# A nanobody against a putative acyl-CoA-binding protein

The binder covers a mostly helical surface and an adjoining loop on a putative acyl-CoA-binding protein from Hypsibius exemplaris. Leucines and tyrosines lie there among lysines, serines and an aspartate.

Target sequence: MSVEEQFKTSAEQVKKLKSSPSDTELLELYSLYKQATIGDVNTDRPGMLYLKEKAKWDAWNGRKGLGKEQAQELYVKKVKELVEKNGLA

Starting nanobody: QVQLQESGGGLVQPGGSLRLSCAASGFTSIFASDNWVRQAPEKGLEWVSAIEGDNGATYYKDSVKGRFTVSRDNAKNTLYLQMNSLKPEDAAQYYCAKWISIGDIPIDYRGQGTQVTVSS

Predicted starting complex, target first:
């Protein structure tokens, strides 16, 4: 199964986790997903009044320079860890 | 372990009122919202109302504005939907849902629902 196919499978599995990932884990998943699908952050950092959007942006920006295929591989790895820890519905 | 349990449904006459409750456990997140959705027989799932988890902002489908009020008791981790001036078109199975929306990765936890019937 290709990395891209594994990535798509992992994205579907995240939706079926029995227990919600922590906010830190959600940011890890988000940042890797954005890096895998778009690449480097391409928007300006949100202002202080947008706490959730700033946290998301900072996580995505932290992946800057990571290749899309590498991001897919890390995303797949992270989802596998969450499935083992949290279970699938 | 996210668990959601709806209650408070029943049979009511047009113009009547019901208050739905949703007891939730095992979950808090700044990325989550609490939602009411409904499904009438042979129809798709329809969004009704929401409260944002971070700032408590409330939102309503246009057809229920002014008649329904969503609220949350954070100490009890319980979501409420006060439904006034009920109409036959409001009859449905009502679900509470926690939606975690972080970018393009939505996560949806939903209860089993409670039935609301409106008949004269």
């Amino acid at each position: 199964m290709s990395v891209e196919e594994q990535f798509k499978t992992s994205a579907e599995q995240v939706k079926k986790l029995k227990s919600s990932p922590s906010d830190t884990e959600l940011l890890e998943l988000y940042s890797l997903y954005k890096q895998a699908t778009i690449g480097d952050v391409n928007t300006d950092r949100p202002g202080m009044l947008y706490l959730k959007e700033k946290a998301k942006w900072d996580a995505w920006n932290g992946r800057k320079g990571l290749g899309k295929e590498q991001a897919q591989e890390l995303y797949v790895k992270k989802v596998k860890e969450l499935v083992e820890k949290n279970g699938l519905a | 372990q996210v668990q959601l349990q709806e209650s408070g449904g029943g049979l009511v006459q047009p113009g009547g009122s019901l208050r739905l409750s949703c007891a939730a456990s095992g979950f808090t997140s700044i990325f989550a919202s609490d939602n009411w959705v409904r499904q009438a027989p042979e129809k798709g799932l329809e969004w009704v109302s929401a409260i944002e988890g971070d700032n408590g902002a409330t939102y309503y489908k246009d057809s229920v504005k002014g008649r329904f009020t969503v609220s949350r008791d954070n100490a009890k981790n319980t979501l409420y939907l006060q439904m006034n001036s009920l109409k036959p078109e409001d009859a449905a199975q009502y679900y509470c849902a926690k939606w975690i929306s972080i970018g393009d990765i939505p996560i949806d936890y939903r209860g089993q629902g409670t039935q609301v019937t409106v008949s004269s």

All structures and binding outcomes here are computed predictions, not measurements. Numbering is sequential along each chain and follows no antibody scheme. Each variant is built on the running best and compared with it.

## CDR1 and CDR3

The swap S29R, in CDR1, is predicted to diminish binding. Neither this variant nor the starting design has a reliable placement on the target, so contacts cannot explain why the long, charged arginine fares worse. The serine stays.

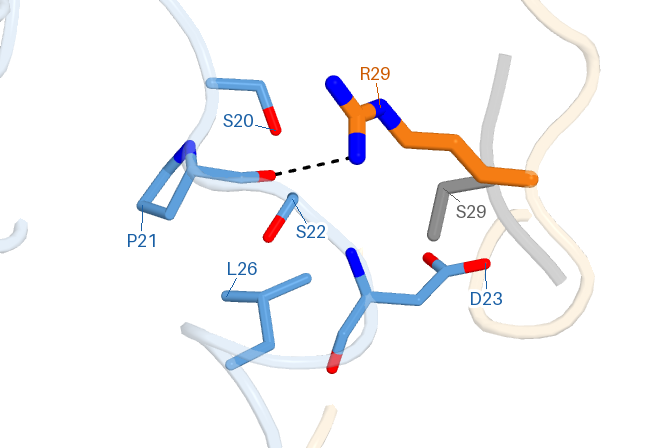
S29R near target Ser20 to Asp23 and Leu26, with the old side chain gray, the new one orange and target residues blue. Only one of the repeated predictions is pictured each time, with dashes for its possible hydrogen bonds; only those that persist from model to model count as bonds in the text.

With D104E, I105L and I107L in CDR3, predicted binding is improved. The nanobody now takes a defined position, with its Glu104 against target Tyr33, Leu105 against target Val14 and Leu29, and Leu107 against target Lys15. A longer acid and differently branched hydrophobic side chains may fit the helices better, though no single swap can be credited. All three carry forward.

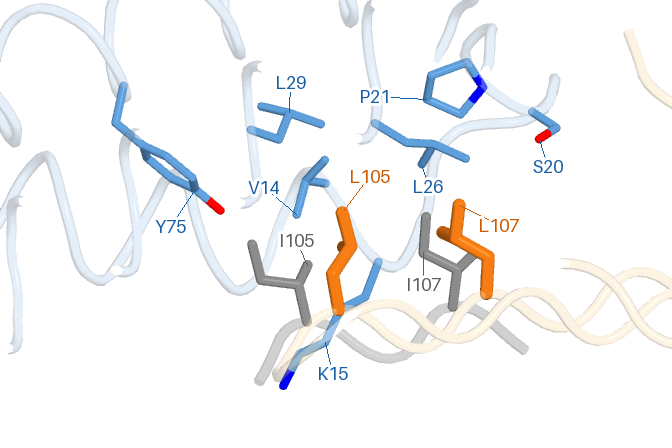
I105L and I107L with target residues including Val14, Lys15, Pro21 and Leu29.

## CDR1, CDR2 and the interface margins

A variant combining D34M in CDR1 and G53N in CDR2 is predicted to bind better, and it becomes the running best. Neither position touches the target consistently before or after, which suggests an indirect effect. Binder Gln3 gains contact with target Ser19, and binder Lys98 forms a hydrogen bond to target Ser20. That serine loses its packing with binder Phe27 and its backbone hydrogen bond to binder Tyr109.

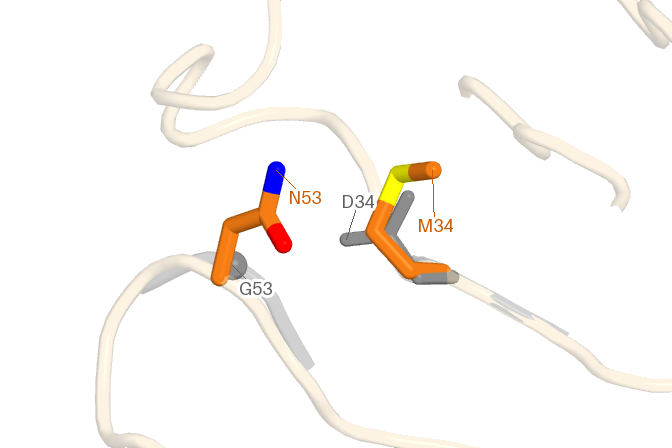
D34M and G53N, with no target residue close enough to draw.

F31H, in CDR1, is predicted to be strongly deleterious. Binder Phe31 rests against target Asp23, Leu26, Leu27, Lys52 and Lys56, whereas the histidine variant cannot be placed reliably. A smaller, more polar ring probably suits the leucines and the lysines' hydrocarbon stems poorly. Phenylalanine is retained.

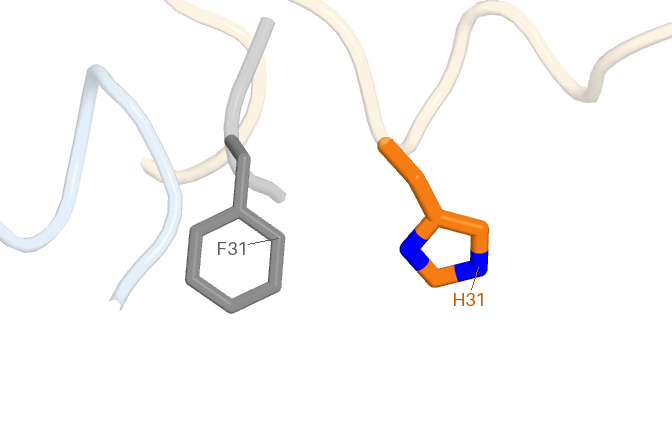
F31H, with the old binder overlaid on the new pose.

D108S, in CDR3, is predicted to boost binding and is kept. Neither residue makes lasting contact with the target, but binder Leu105 now also reaches target Lys15. Removing the charge may let the loop settle differently.

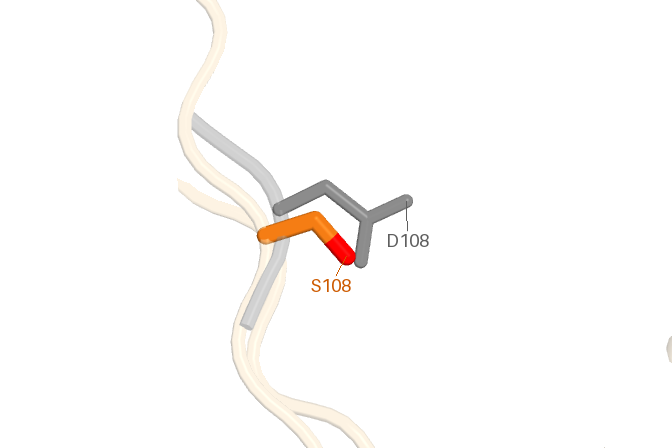
D108S, with no target residue in drawing range.

When I30R in CDR1 joins K98T and G103W in CDR3, predicted binding is greatly reduced. In the running best, Ile30 hydrogen-bonds through its backbone to target Asp23 and leans on target Lys52, Lys98 bonds to target Ser20, and Gly103 grazes target Tyr30 and Lys56. The variant has no dependable binding position and is dropped. Added charge, a lost hydrogen bond or tryptophan's bulk could each contribute.

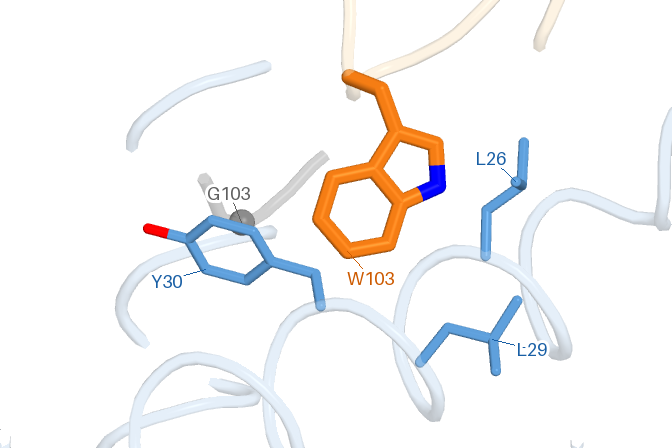
G103W near target Leu26, Leu29 and Tyr30, with the old binder overlaid on the new pose.

The CDR1 variant F31V is predicted to bind far worse. No clear arrangement replaces the ring's contacts with the target patch around Leu26 and Leu27. Valine is hydrophobic but short, so greasiness alone appears insufficient, and binder Phe31 stays.

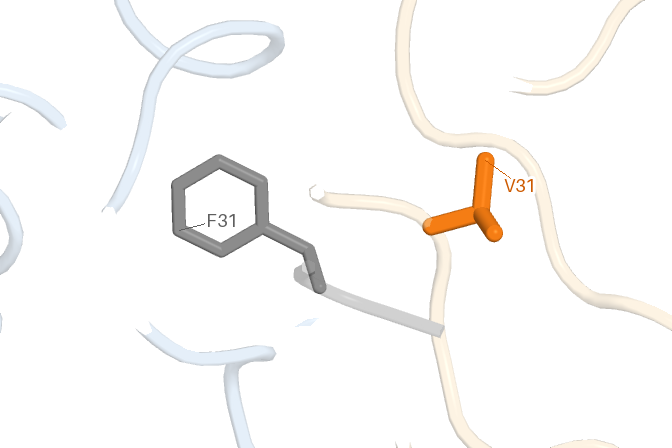
F31V, with the old binder superimposed on the new pose.

## CDR3 against the helices

E104P leaves predicted binding essentially unchanged and is not adopted. Proline lies against target Tyr33 as glutamate does, suggesting that this contact needs no charge. Binder Val2 gains contacts with target Ser19 and Ser20, while binder Ile102 and Leu107 lose target Leu27 and Pro21, respectively.

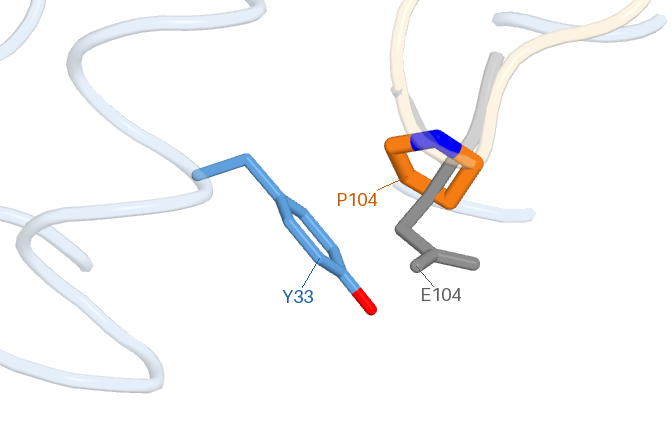
E104P beside target Tyr33.

P106A is predicted to be slightly beneficial and enters the running best. The proline only brushes target Lys15, and alanine has no persistent contact. The contacts do not explain the small gain, though a less constrained backbone might.

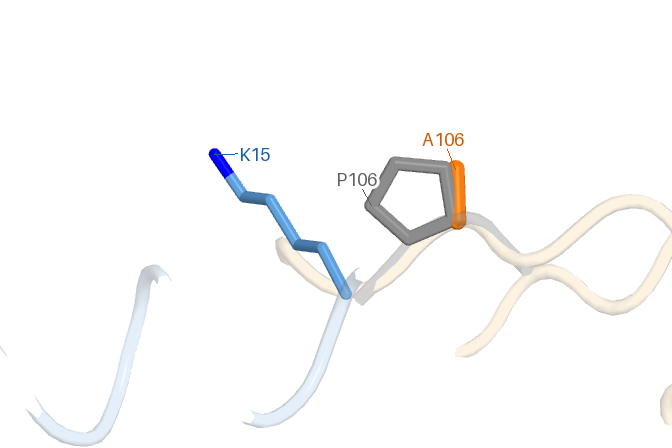
P106A beside target Lys15.

For I102V, the predicted effect is neutral. Valine, one carbon smaller, keeps contact with target Leu26, Tyr30 and Lys56 but not Leu27. New contacts may compensate, as binder Val2 meets target Ser19 and Ser20, and binder Asp54 meets target Lys52. Isoleucine remains.

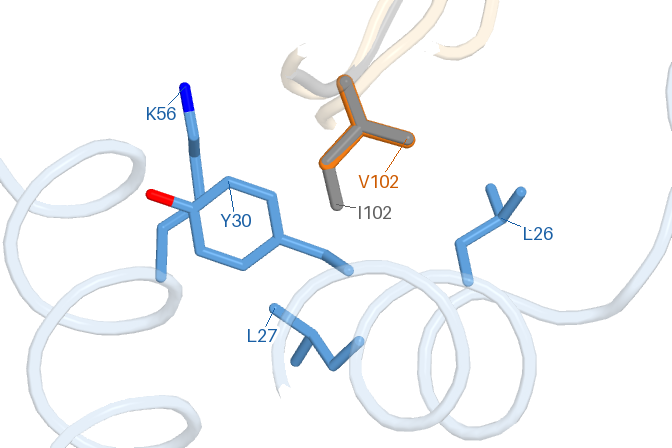
I102V among target Leu26, Leu27, Tyr30 and Lys56.

E104P, now on the binder carrying Ala106, is again predicted to be neutral. Contact with target Tyr33 persists, and binder Asp54 gains packing against target Lys52. The tyrosine seems to accept either side chain's carbon atoms, and the running best keeps glutamate.

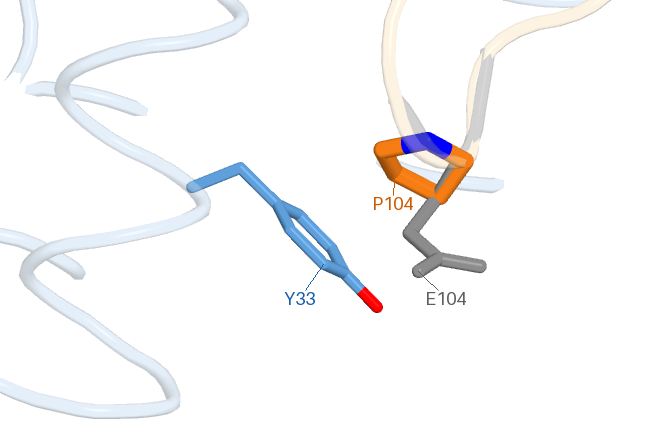
E104P with target Tyr33.

## Contacts across the three CDRs

Together, I30H in CDR1 and G103M and L105D in CDR3 are predicted to diminish binding sharply. The model no longer settles on a placement, and none is kept. Aspartate puts a charge where binder Leu105 lies against target Val14 and Lys15, which is plausibly costly beside valine. However, the other swaps alter residues touching target Asp23, Lys52, Tyr30 and Lys56, so the cause is unresolved.

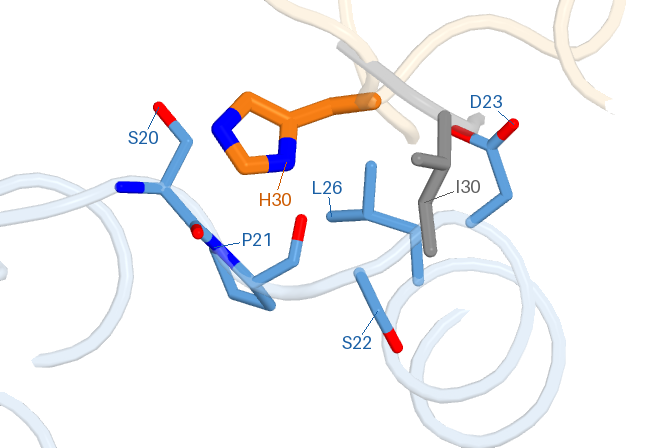
I30H near target Ser20 to Asp23 and Leu26, with the old binder overlaid on the new pose.

The combination of S29Y in CDR1, D54Y in CDR2 and E104L in CDR3 is predicted to bind far worse and is discarded. Beforehand, binder Ser29 hydrogen-bonds to target Asp23, Asp54 forms a salt bridge with target Lys52, and Glu104 touches target Tyr33. Afterwards the docking is uncertain. Replacing two small polar partners with bulky rings is a plausible cause, but the swaps are not tested separately.

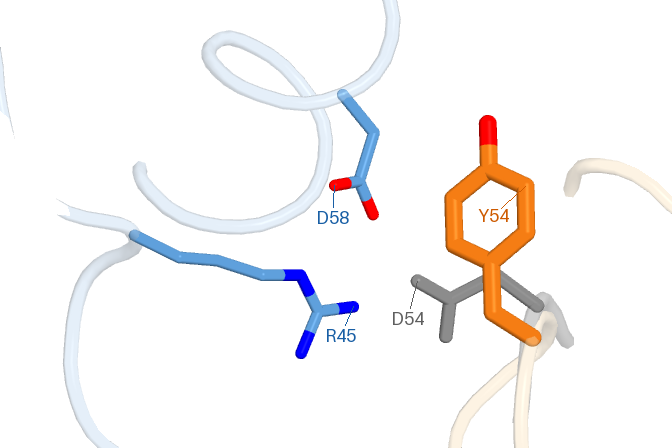
D54Y near target Arg45 and Asp58, with the old binder overlaid on the new pose.

Predicted binding is about unchanged by E52Q in CDR2 with L105I and Y109F in CDR3. Binder Gln52 skims target Lys52, where glutamate has no stable contact. Binder Ile105 keeps target Val14 and trades Lys15 for Leu26 and Leu29. Binder Phe109 still covers target Lys18, Ser19 and Ser20 but, lacking a hydroxyl, loses tyrosine's hydrogen bonds to the target backbone at Leu17 and Ser19.

Elsewhere, binder Phe27 gains target Ser20, Pro21 and Ser22, while binder Lys98 loses its bond to target Ser20 and binder Leu107 leaves target Pro21. Gains and losses may cancel, and the swaps are not carried forward.

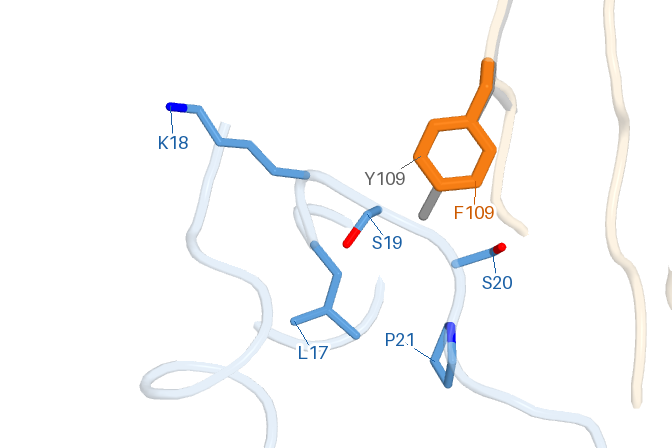
Y109F along target Leu17 to Pro21.

## CDR1 around target Asp23

I30Q is predicted to be strongly deleterious and is rejected. Isoleucine's backbone bond to target Asp23 and its packing on target Lys52 give way to an ill-defined complex. Glutamine could make the same backbone bond, so the branched, nonpolar side chain probably matters for packing or loop shape.

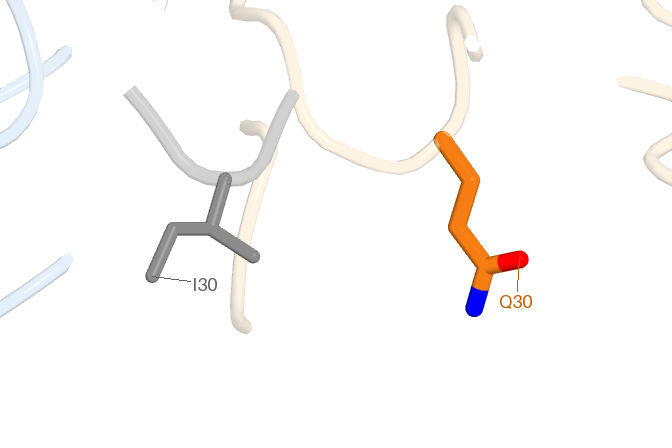
I30Q, with the old binder overlaid on the new pose.

With F31M, predicted binding falls steeply. Methionine is sizeable and hydrophobic, yet yields no trustworthy fit to the target leucines and lysines that phenylalanine touches. Taken with histidine and valine, this suggests a need for a large, flat, nonpolar ring. The binder keeps Phe31.

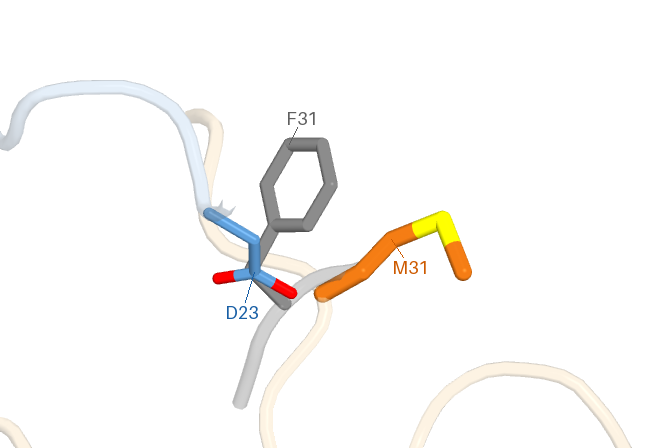
F31M near target Asp23, with the old binder superimposed on the new pose.

Pairing T28K in CDR1 with G103V in CDR3 greatly reduces predicted binding, and neither is kept. Binder Thr28 only grazes target Asp23, as Gly103 does target Tyr30 and Lys56, yet the variant lacks a convincing placement. Either the added charge or a branched residue in glycine's place could be responsible.

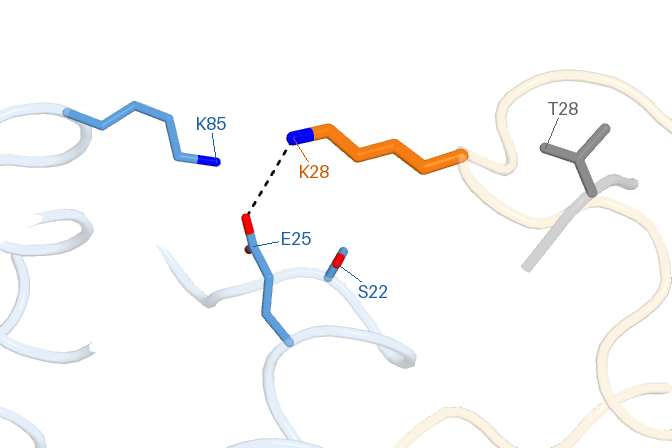
T28K near target Ser22, Glu25 and Lys85, with the old binder overlaid on the new pose.

## The middle and base of CDR3

G103P is predicted to bind far worse, so glycine stays. Its light contacts with target Tyr30 and Lys56 disappear, and binder Ile30, Ile102 and Leu105 lose target Lys52, Leu27 and Val14, respectively. Binder Gln1 and Val2 gain contacts at target Lys18 and Ser19, including a backbone hydrogen bond. The scattered losses suggest that rigid proline distorts a loop shape that glycine allows.

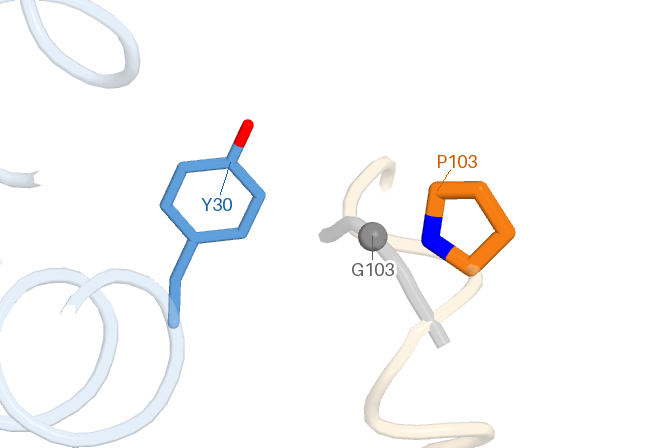
G103P beside target Tyr30.

K98H is predicted to be neutral and is not adopted. The hydrogen bond to target Ser20 goes, and histidine finds no regular partner. Binder Phe27 gains target Ser20 and binder Asp54 gains packing on target Lys52, while binder Phe31 loses target Leu26. The lysine's bond therefore seems dispensable.

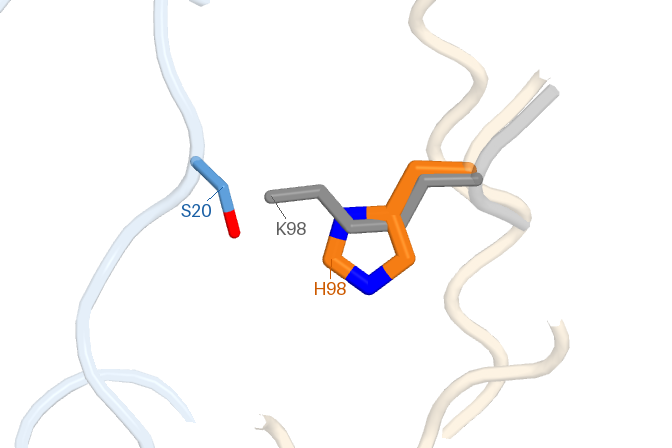
K98H beside target Ser20.

## The whole interface

The overall best design carries D34M, G53N, D104E, I105L, P106A, I107L and D108S. It is predicted to bind far better than the start, with moderate confidence in the modelled interface.

Final sequence: QVQLQESGGGLVQPGGSLRLSCAASGFTSIFASMNWVRQAPEKGLEWVSAIENDNGATYYKDSVKGRFTVSRDNAKNTLYLQMNSLKPEDAAQYYCAKWISIGELALSYRGQGTQVTVSS

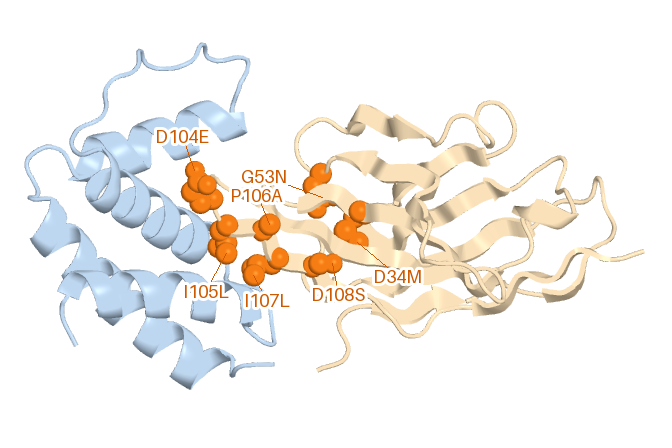
The final complex, with the target pale blue, the binder pale orange and side chains that differ from the start as orange spheres.

The predictions favor a nonpolar center, with binder Phe31, Ile100 and Ile102 gathered around target Leu26. Position 31 appears to need phenylalanine's ring, and neighboring position 30 prefers isoleucine to polar glutamine, while 102 tolerates valine. Binder Leu105 and Leu107 extend the hydrophobic contact over target Val14, Lys15 and Pro21.

Around that center, the favored design pairs binder Ser29 with target Asp23, Asp54 with target Lys52, and Tyr109 with the target loop at Leu17 to Ser20. Binder position 104 accepts glutamate or proline against target Tyr33, and 98 accepts lysine or histidine. Small residues are favored at 106 and 108, although neither holds a steady contact.

The predictions argue against replacing binder Phe31, making position 30 polar or putting arginine at 29. They also favor keeping Gly103: every variant that replaces it is predicted to bind far worse, although only proline is tested alone.